# Changing an antibody's interface with a DUF1857 protein

The surface this antibody covers is made of two helices, a short stretch of strand and the C-terminal tail of its target, a DUF1857-domain-containing protein from leotiomyceta. The binder is an Fv, the paired heavy-chain and light-chain variable domains. Every structure and outcome here is a computed prediction, with no laboratory measurement behind it.

Target sequence: MVTFNFAYTAPINPPGASPVLTPAQVWTGLQYKVRRAEKFVPVITACEVISEELPASRADGQHVITRRATFAEGAGPKGGGTIVEVCRLYAPCRIDFGQEDGTTVGNYVSVGLAGELMMTYVFEWRVEGVVEGSERARELEGGYVKMAKMAVEGSIDTIRKIVKGEIAMD

Starting binder: VH: EVQLVESGPGLVQPSQSLSITCTVSGFFLELYGIHWVRQSPGKGLEWLGVIQIFSATKYNAAFISRLSITKDNSKSQVFFKMNSLQPNDTAVYYCDRRDLSGRGIAYWGQGTLVTVSA VL: DVLMTQSPLSLPVSLGDQASISCRSSQTLLDSKGINKLEWYLQKPGQSPKLLIYKASNRAYGVPDRFSGSGSGTDFTLKISRVEAEDLGVYYCFQSLQYTLTFGGGTKLEIK

Here is the predicted structure of the unmutated complex.
């Protein structure tokens, strides 16, 4: 079993960005993505909220969403099929995703030195049947890195398009 | 428990404006689209429009010149306004929420009857 | 606009009969991911409409398995395998693919 860790950051409002996204818009967009990942990720064909537990309904005060994402055949981190995730929301800036196999993803909105908004995703993939340091392990790592970059940049791009009214909504 | 409740005027005179308030509970309004549908004896169910996240709107093409949908997320309220009512606008008006998982209109308000006098 | 045509407009049945309701759209309801954006609703007398079927064939939560949806593209069918008194009312199909969103004209299921 090999564990791969990667983090990727992109500016939310690079020079020339229009409209300029506010922290509130980004947070709303990320919460929407939890429920409608298929609007954000081309290889996801369906996203279903299985349950949502509001802070008031839990003893620990945690906002928890369990969701199922379905991937196109041959696509995604598992080559298709479905992935169930437990999503823990920490308003206004953090969402943690846990998968059944122990894989984790974090979605973070942060502020850079000059006050600029940044989006960071942090990944830990857990992969069985692969030898550490093998050619297969390096090939998987390359694919995961590409997926991570696409996820961050695609999320920013999709949120901006939604704010512009350019994406059909529910 | 998800709930939507319409509050409207009941009776409207011809050529006047209709204002209906939809008050929602059991979910965060800012994260969901709220649709408006009406039902009249002559035309059955008609979709009128939607207000989405970030207050993005789409309107039925037949109503776009006289329909305005706005909201206040902090009050969990959606505001439906339609101008220039005529007797054939007599209908039950619903506010609705779709399931974000693409499961259709899972939650309907009770509806409010609006009668436009002849 | 996408025109939604239902047939029949009225469907008289005896309790226990099978019922079948047709919905046809003027253009395909398949989205870019191969999903049919077609829903079925039942409105019982004196009630708000209630979702029965989404994505052409999936039953909504709490809907009995005697209801089934089928079809793809432009032709869709709702079947009730054994009609019960609580199934009486008006059935509507609805397309959620393209704005303006549109309902069918309705099919009234009623006792002979």
């Amino acid at each position: 079993m090999v564990t791969f860790n990667f983090a990727y950051t992109a500016p939310i409002n690079p020079p020339g960005a229009s409209p300029v996204l506010t922290p509130a818009q980004v947070w709303t967009g990320l919460q929407y993505k939890v429920r409608r990942a298929e609007k954000f990720v081309p290889v996801i064909t369906a996203c279903e909220v299985i349950s949502e537990e509001l802070p008031a309904s839990r003893a620990d005060g945690q906002h928890v969403i369990t969701r199922r994402a379905t991937f196109a055949e041959g696509a995604g981190p598992k080559g298709g099929g479905t992935i169930v995730e437990v999503c823990r929301l920490y308003a206004p800036c953090r969402i943690d995703f846990g998968q059944e196999d122990g894989t984790t993803v974090g979605n973070y909105v942060s502020v850079g030195l000059a006050g600029e908004l940044m989006m960071t995703y942090v990944f830990e993939w857990r992969v069985e049947g692969v030898v550490e340091g093998s050619e297969r392990a390096r090939e998987l790592e390359g694919g995961y890195v590409k997926m991570a970059k696409m996820a961050v940049e695609g999320s920013i791009d999709t949120i901006r398009k939604i704010v512009k009214g350019e994406i059909a909504m529910d | 428990e998800v709930q939507l409740v319409e509050s409207g005027p009941g009776l409207v005179q011809p050529s006047q404006s209709l204002s209906i308030t939809c008050t929602v509970s059991g979910f965060f309004l800012e994260l969901y689209g709220i649709h408006w549908v009406r039902q009249s004896p002559g035309k059955g169910l008609e979709w009128l429009g939607v207000i989405q996240i970030f207050s993005a709107t789409k309107y039925n093409a037949a109503f776009i010149s006289r329909l305005s949908i706005t909201k206040d997320n902090s009050k969990s309220q959606v505001f439906f306004k339609m101008n220039s009512l005529q007797p054939n606008d007599t209908a039950v008006y619903y506010c609705d929420r779709r399931d974000l998982s693409g499961r259709g209109i899972a939650y309907w308000g009770q509806g409010t009857l609006v009668t436009v006098s002849a | 606009d996408v025109l939604m045509t239902q047939s029949p407009l009225s469907l008289p049945v005896s309790l226990g009969d099978q019922a079948s309701i047709s919905c046809r759209s003027s253009q395909t309801l398949l989205d870019s991911k191969g999903i049919n954006k077609l829903e079925w609703y039942l409105q019982k007398p004196g009630q708000s409409p209630k979702l029965l079927i989404y994505k052409a064939s999936n039953r909504a939560y709490g809907v009995p398995d005697r209801f089934s949806g089928s079809g793809s593209g432009t032709d869709f069918t709702l079947k009730i395998s054994r009609v019960e008194a609580e199934d009486l009312g008006v059935y509507y199909c609805f397309q959620s693919l393209q704005y303006t969103l549109t309902f069918g004209g309705g099919t009234k299921l009623e006792i002979k």

Numbering runs sequentially along each chain and follows no antibody scheme. Each mutant is made from, and compared with, the best design so far, called the baseline.

## Heavy-chain A56V

Heavy-chain Ala56 lies in CDR-H2 and has no consistent contact with the target. What A56V produces is much tighter predicted binding, and this mutant becomes the baseline.

The new valine rests against target Val163, on the helix leading into the tail. Its two extra methyl groups probably bury nonpolar surface that alanine is too short to reach.

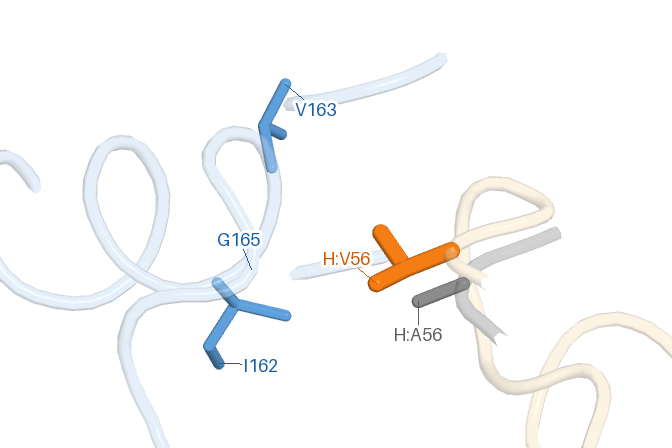
Heavy-chain A56V is shown with target Ile162, Val163 and Gly165, with the old side chain gray, the new one orange and target residues blue. Throughout, dashed lines are the polar contacts of just the one model drawn; a bond that most other predictions lack is treated as absent in the text.

## Heavy-chain F28Y

In CDR-H1, heavy-chain Phe28 lies against target Leu54. Introducing F28Y leaves the predicted affinity about the same, and phenylalanine stays.

Tyrosine keeps the contact with target Leu54 and also reaches target His63. The two rings seem to serve equally well, so an added contact need not bring added affinity.

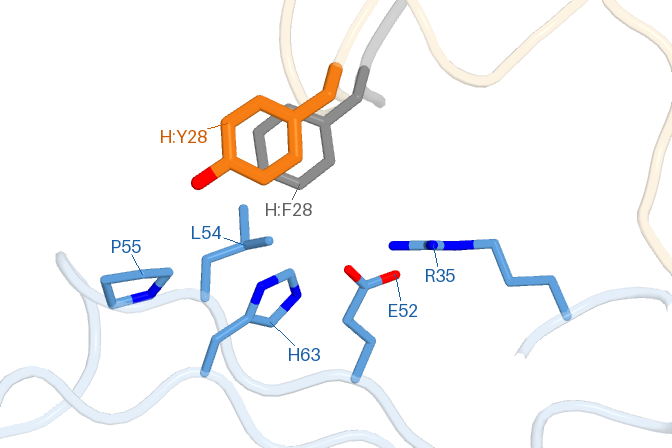
Heavy-chain F28Y is shown with target Arg35, Glu52, Leu54, Pro55 and His63.

## Heavy-chain G33S

Heavy-chain Gly33, also in CDR-H1, only grazes Asp170, the target's last residue. The computed affinity of the G33S mutant comes out roughly even with the baseline, so the change is set aside.

Serine brushes target Met169 and Asp170, while heavy-chain Leu100 loses contact with target Val49. There appears to be room for a small side chain here, but little for it to grip.

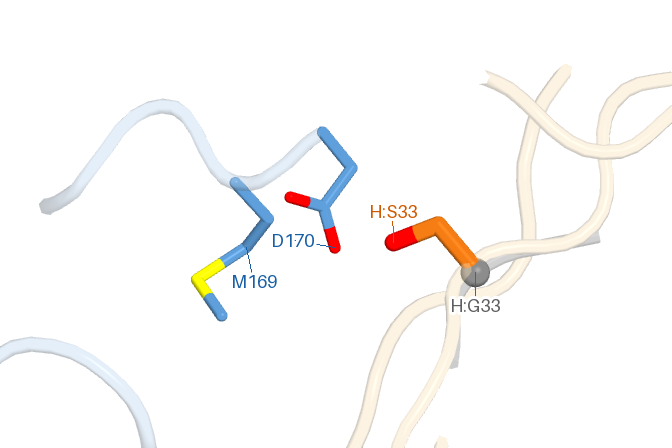
Heavy-chain G33S is shown with target Met169 and Asp170.

## Heavy-chain T57K

Heavy-chain Thr57 in CDR-H2 makes no lasting contact with the target. The predicted consequence of T57K is essentially preserved binding, and the baseline stands.

Lysine finds no partner either. Although it directly follows heavy-chain Val56, its length and positive charge apparently fall outside the interface.

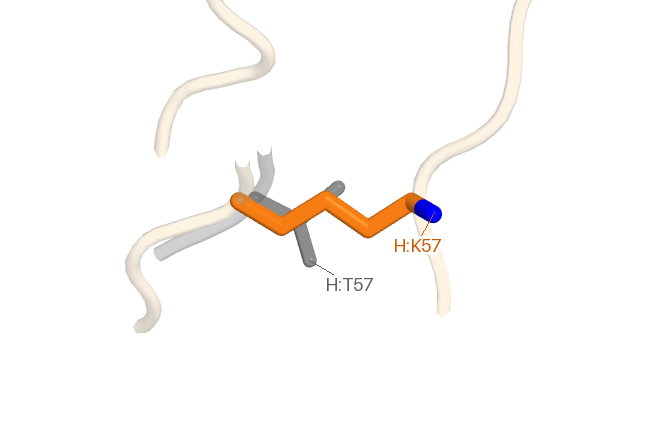
Heavy-chain T57K is shown with no target residue near enough to draw.

## Heavy-chain Q52M

Heavy-chain Gln52 in CDR-H2 sits against Met169 in the target's tail. For Q52M, the verdict is a large loss of predicted affinity, and glutamine is retained.

Methionine still touches target Met169, but heavy-chain Lys58 loses its hydrogen bond to the backbone of target Gly165. Glutamine's amide may help to position the tail in a way that a nonpolar side chain of similar size cannot. It bonds to the backbone of target Met169 in the starting design, although that bond is not evident in the present baseline, so the explanation is tentative.

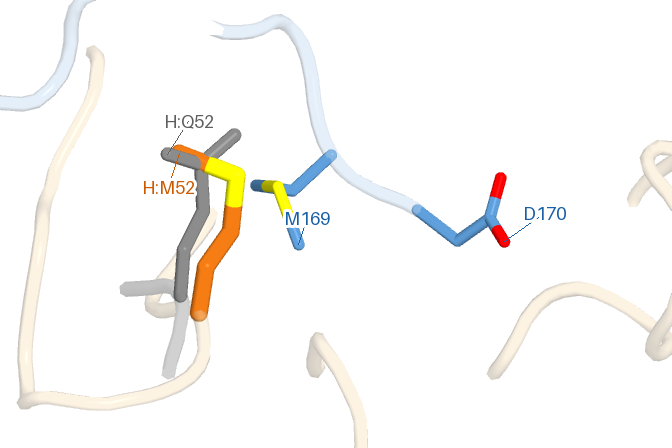
Heavy-chain Q52M is shown with target Met169 and Asp170.

## Light-chain K37R and Q98K

Neither light-chain Lys37 in CDR-L1 nor light-chain Gln98 in CDR-L3 engages the target consistently. What K37R and Q98K together produce is largely unaltered binding in the prediction, and neither is adopted.

The new residues also remain out of steady contact. The pair adds a positive charge, which presumably does little without an acidic partner in close reach.

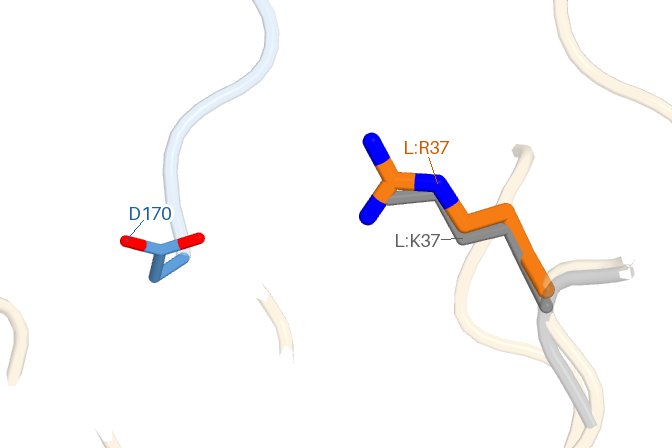
Light-chain K37R is shown with target Asp170.

## Heavy-chain L31A

Heavy-chain Leu31 in CDR-H1 nestles against Thr28, Gln31 and Tyr32 on one of the target's helices. Introducing L31A sharply decreases the predicted affinity, so leucine stays.

The mutant cannot be placed on the target with confidence, leaving no new contacts to interpret. The original geometry suggests a reason: leucine spans neighboring turns of the helix, and a single methyl group would leave most of that surface uncovered.

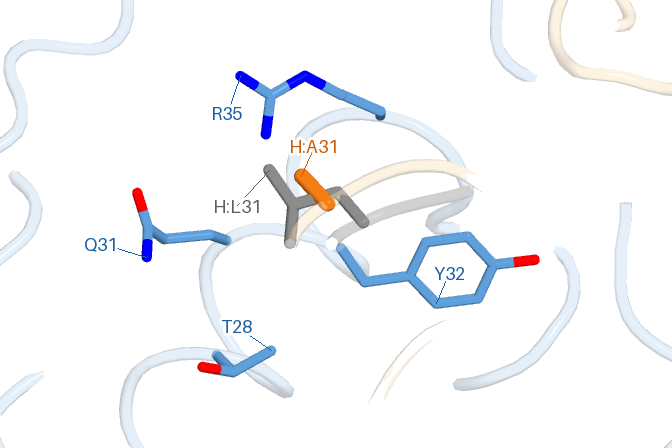
Heavy-chain L31A is shown with target Thr28, Gln31, Tyr32 and Arg35.

## Heavy-chain F54T

Heavy-chain Phe54 in CDR-H2 touches both target helices, at Gln25 and Thr28 on one and Ile162 and Val163 on the other. The computed affinity of the F54T mutant falls far behind the baseline, and the change is discarded.

Again, no reliable arrangement of the complex emerges. The broad, nonpolar ring probably anchors the loop between the helices, a gap that the small, partly polar threonine would struggle to fill.

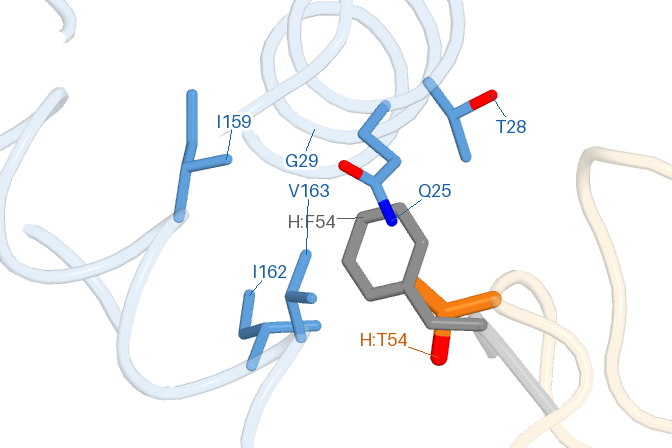
Heavy-chain F54T is shown with target Gln25, Thr28, Gly29, Ile159, Ile162 and Val163.

## Heavy-chain Q52L and F54H

These changes replace two CDR-H2 residues, the glutamine against target Met169 and the phenylalanine between the target helices. The predicted consequence of Q52L with F54H is greatly weakened binding, and the baseline is kept.

Leucine maintains contact with target Met169. Histidine touches target Gln25, Thr28 and Val163 but misses Ile162, while heavy-chain Ile53 gains contact with target Thr28. The missing amide, the smaller and more polar ring, or both could be responsible; this mutant cannot separate them.

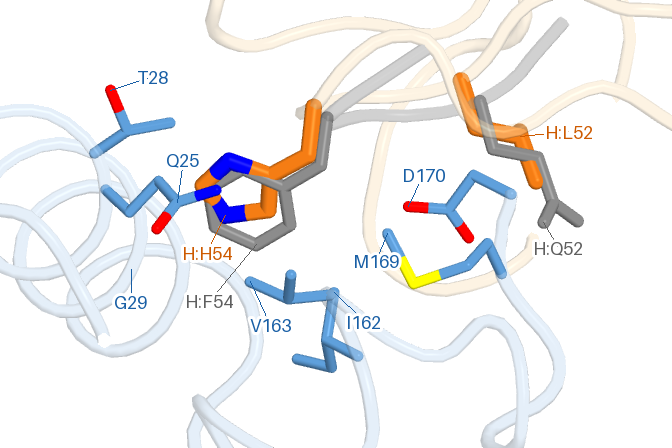
Heavy-chain Q52L and F54H are shown with target Gln25, Thr28, Gly29, Ile162, Val163, Met169 and Asp170.

## Heavy-chain E30S

Heavy-chain Glu30 in CDR-H1 makes only glancing contact with target Thr28. The predicted verdict on E30S is neutral, and glutamate remains.

Serine's contact with the same threonine is just as marginal. Neither the length nor the negative charge of glutamate seems to matter much at this edge of the interface.

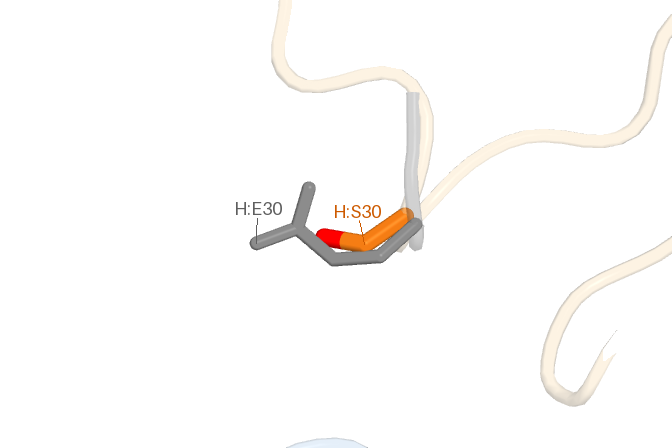
Heavy-chain E30S is shown without target residues, none being close enough to draw.

## Heavy-chain Q52K

Here heavy-chain Gln52, which rests on target Met169, gives way to a positively charged residue. What Q52K produces is much weaker predicted binding, so it is not carried forward.

Lysine still meets target Met169, but its surroundings rearrange. Heavy-chain Ile53 trades target Ile162 for Thr28, heavy-chain Lys58 loses its bond to target Gly165, and heavy-chain Leu100 leaves target Val49. Methionine, leucine and lysine all keep the immediate contact, which suggests that glutamine supplies something more, perhaps the fit and hydrogen bonding of its neutral amide.

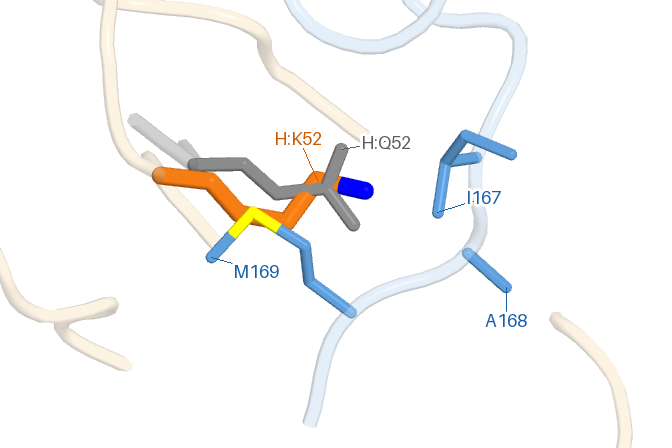
Heavy-chain Q52K is shown with target Ile167, Ala168 and Met169.

## Heavy-chain F28P and E30K

Both changes lie in CDR-H1, where heavy-chain Phe28 touches target Leu54 and heavy-chain Glu30 skims target Thr28. Introducing F28P and E30K increases the predicted affinity, and the pair joins A56V in the baseline.

Proline lies against target Arg35 instead of Leu54, and lysine lightly touches target Thr28 and Gln31. Heavy-chain Leu31 now also reaches target Arg35, and heavy-chain Ser101 meets target Ala46. Heavy-chain Ile53 gains target Thr28 while giving up Ile162 and Met169. Proline restricts the backbone and may settle the loop against the helix, but the charge reversal could also contribute, so the credit belongs to the pair.

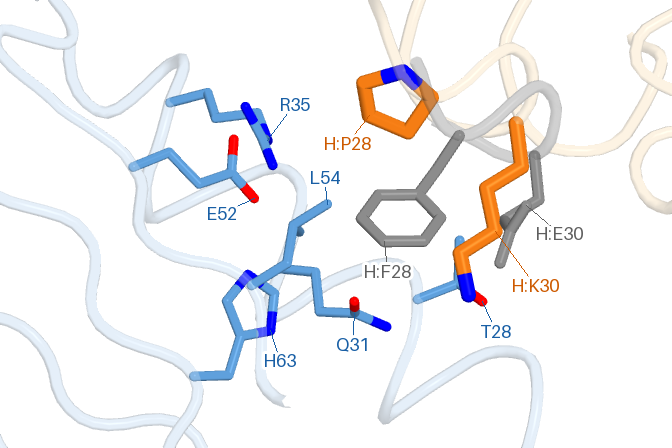
Heavy-chain F28P and E30K are shown with target Thr28, Gln31, Arg35, Glu52, Leu54 and His63.

## Heavy-chain F54R and R98K

Heavy-chain Phe54 still bridges the target helices, while heavy-chain Arg98 in CDR-H3 lies against target Asp170 and hydrogen-bonds to its backbone. With F54R and R98K, the computed affinity comes out far behind the baseline, and both are dropped.

The prediction offers no trustworthy placement for this mutant. A charged arginine would plausibly suit target Ile162 and Val163 poorly, in keeping with the other polar replacements of this phenylalanine. However, lysine also has fewer hydrogen-bond donors than the arginine it replaces, so either change may be costly.

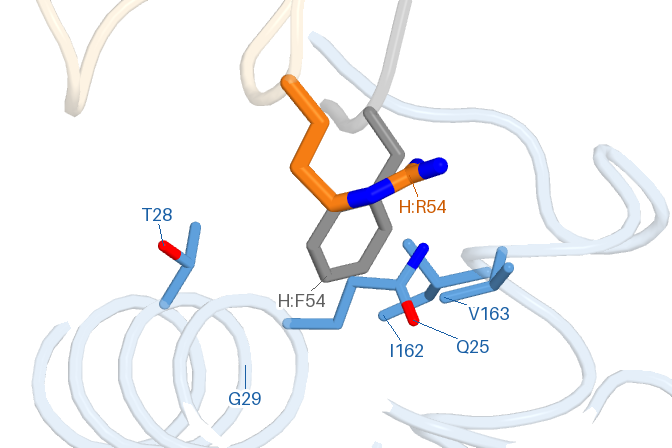
Heavy-chain F54R is shown with target Gln25, Thr28, Gly29, Ile162 and Val163.

## Heavy-chain L31E and Y32W

In the current CDR-H1, heavy-chain Leu31 contacts target Gln31, Tyr32 and Arg35, and heavy-chain Tyr32 also leans on that arginine. The predicted consequence of L31E with Y32W is weakened binding, and the baseline holds.

The binder shifts on the target. Glutamate only grazes target Gln31, while tryptophan keeps contact with target Arg35. Heavy-chain Ile53 regains target Ile162 and Met169, heavy-chain Leu100 reaches target Asp170, and heavy-chain Ser101 leaves target Ala46. Losing leucine's nonpolar packing is a likely cost, although the bulkier tryptophan may also displace the loop.

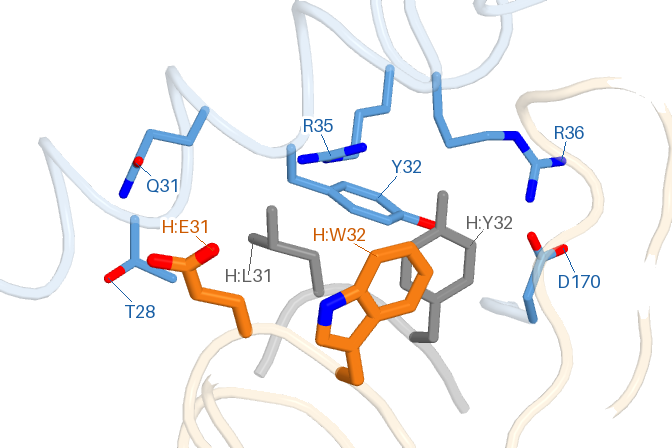
Heavy-chain L31E and Y32W are shown with target Thr28, Gln31, Tyr32, Arg35, Arg36 and Asp170.

## Heavy-chain L31A alongside Pro28 and Lys30

Heavy-chain Leu31, against target Gln31, Tyr32 and Arg35, is now shortened in the altered CDR-H1. The verdict on L31A in this setting is a large predicted loss, and leucine is retained.

This time the complex can be placed, and alanine touches only target Arg35. Heavy-chain Ile53 moves from target Thr28 to Ile162 and Met169, and heavy-chain Ser101 loses target Ala46. Agreement across two baselines supports the inference that this position needs a substantial nonpolar side chain.

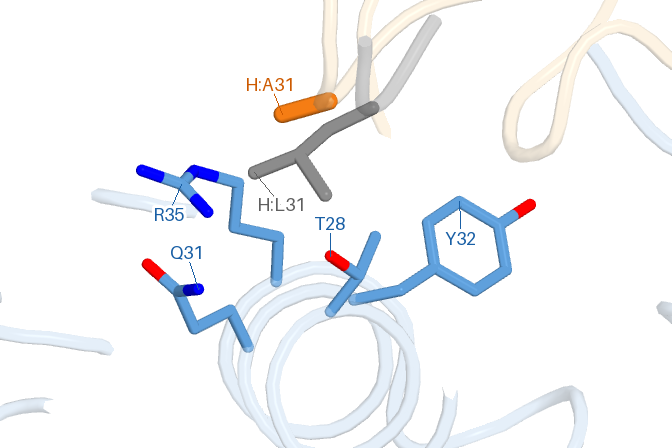
Heavy-chain L31A is shown with target Thr28, Gln31, Tyr32 and Arg35.

## Heavy-chain A106G

Heavy-chain Ala106 in CDR-H3 has no regular contact with the target. What A106G produces is tighter predicted binding, and it enters the baseline.

Glycine makes no steady contact either, but other residues adjust. The backbone of heavy-chain Leu100 forms a hydrogen bond to target Asp170, and heavy-chain Ile53 recovers target Met169. Heavy-chain Ser101 leaves target Ala46, and heavy-chain Asp99 comes close to the like-charged target Asp170. The benefit is probably indirect, with glycine's backbone freedom letting CDR-H3 fit the tail better.

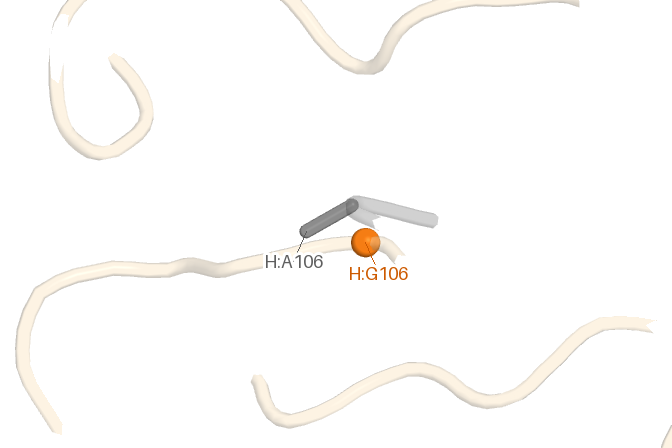
Heavy-chain A106G is shown with no target residue within drawing range.

## Heavy-chain D99K

Heavy-chain Asp99 in CDR-H3 sits near target Asp170, bringing two negative charges together. Introducing D99K decreases the predicted affinity, and aspartate stays.

Lysine makes only faint contact with target Asp170 and forms no salt bridge. Heavy-chain Leu100 loses both its hydrogen bond and its packing with that residue, and heavy-chain Ser101 loses a backbone-to-backbone bond with target Cys47. Light-chain Lys33 gains bonds to the backbone of target Glu38 and Ile44, apparently too little to compensate. Aspartate may support a loop shape worth more than the repulsion costs.

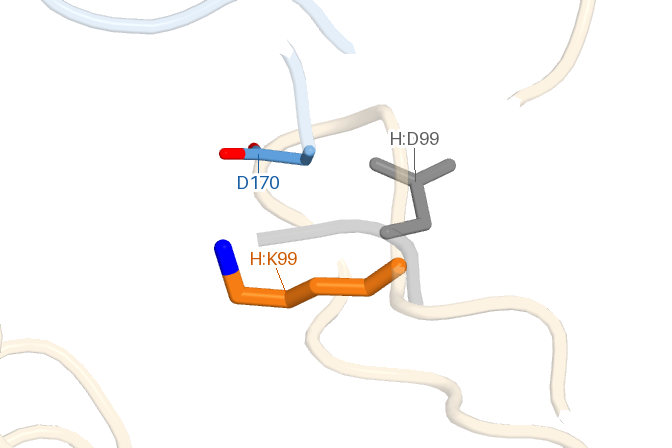
Heavy-chain D99K is shown with target Asp170.

## The resulting design

The best design carries heavy-chain F28P, E30K, A56V and A106G, with the light chain unchanged. It is predicted to bind far more strongly than the starting design, through a confidently modelled interface.

Final binder: VH: EVQLVESGPGLVQPSQSLSITCTVSGFPLKLYGIHWVRQSPGKGLEWLGVIQIFSVTKYNAAFISRLSITKDNSKSQVFFKMNSLQPNDTAVYYCDRRDLSGRGIGYWGQGTLVTVSA VL: DVLMTQSPLSLPVSLGDQASISCRSSQTLLDSKGINKLEWYLQKPGQSPKLLIYKASNRAYGVPDRFSGSGSGTDFTLKISRVEAEDLGVYYCFQSLQYTLTFGGGTKLEIK

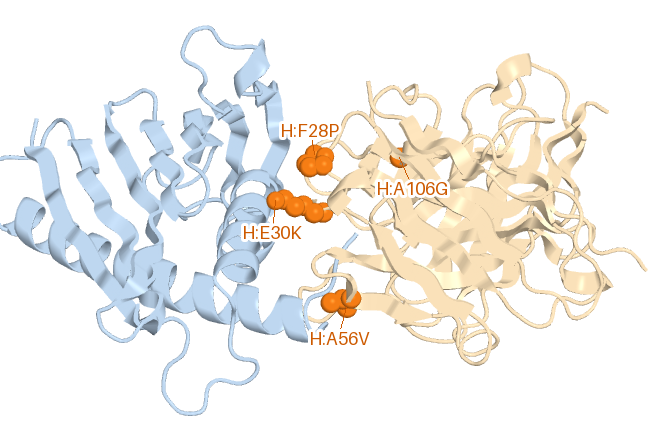
The whole final complex is shown with the target pale blue, the binder pale orange and the side chains that differ from the start as orange spheres.

## What this target wants from a binder

On the target's helices, the predictions favor sizeable nonpolar side chains: heavy-chain Phe54 between the two helices, and heavy-chain Leu31 against target Gln31, Tyr32 and Arg35. Valine is preferred to alanine at heavy-chain position 56, where it first meets target Val163 and finally rests on target Gly165. Heavy-chain Pro28 and Lys30 are favored as a pair.

Along the tail and strand, the favored arrangement is more polar. Heavy-chain Gln52 lies against target Met169, and heavy-chain Lys58 bonds to the backbone of target Gly165. Heavy-chain His35, Arg98 and Leu100 surround target Asp170, while heavy-chain Ser101 bonds to target Cys47 and heavy-chain Arg103 forms a salt bridge with target Glu48. Apart from the glutamine, none of these is changed alone, so their individual worth is uncertain. Glycine at heavy-chain position 106 appears to help CDR-H3 fit.

The predictions argue against small or polar replacements for heavy-chain Leu31 and Phe54, and against exchanging heavy-chain Gln52 for a nonpolar or positive residue. They also favor keeping heavy-chain Asp99 over lysine, since relieving an apparent charge clash can cost the hydrogen bonds around it.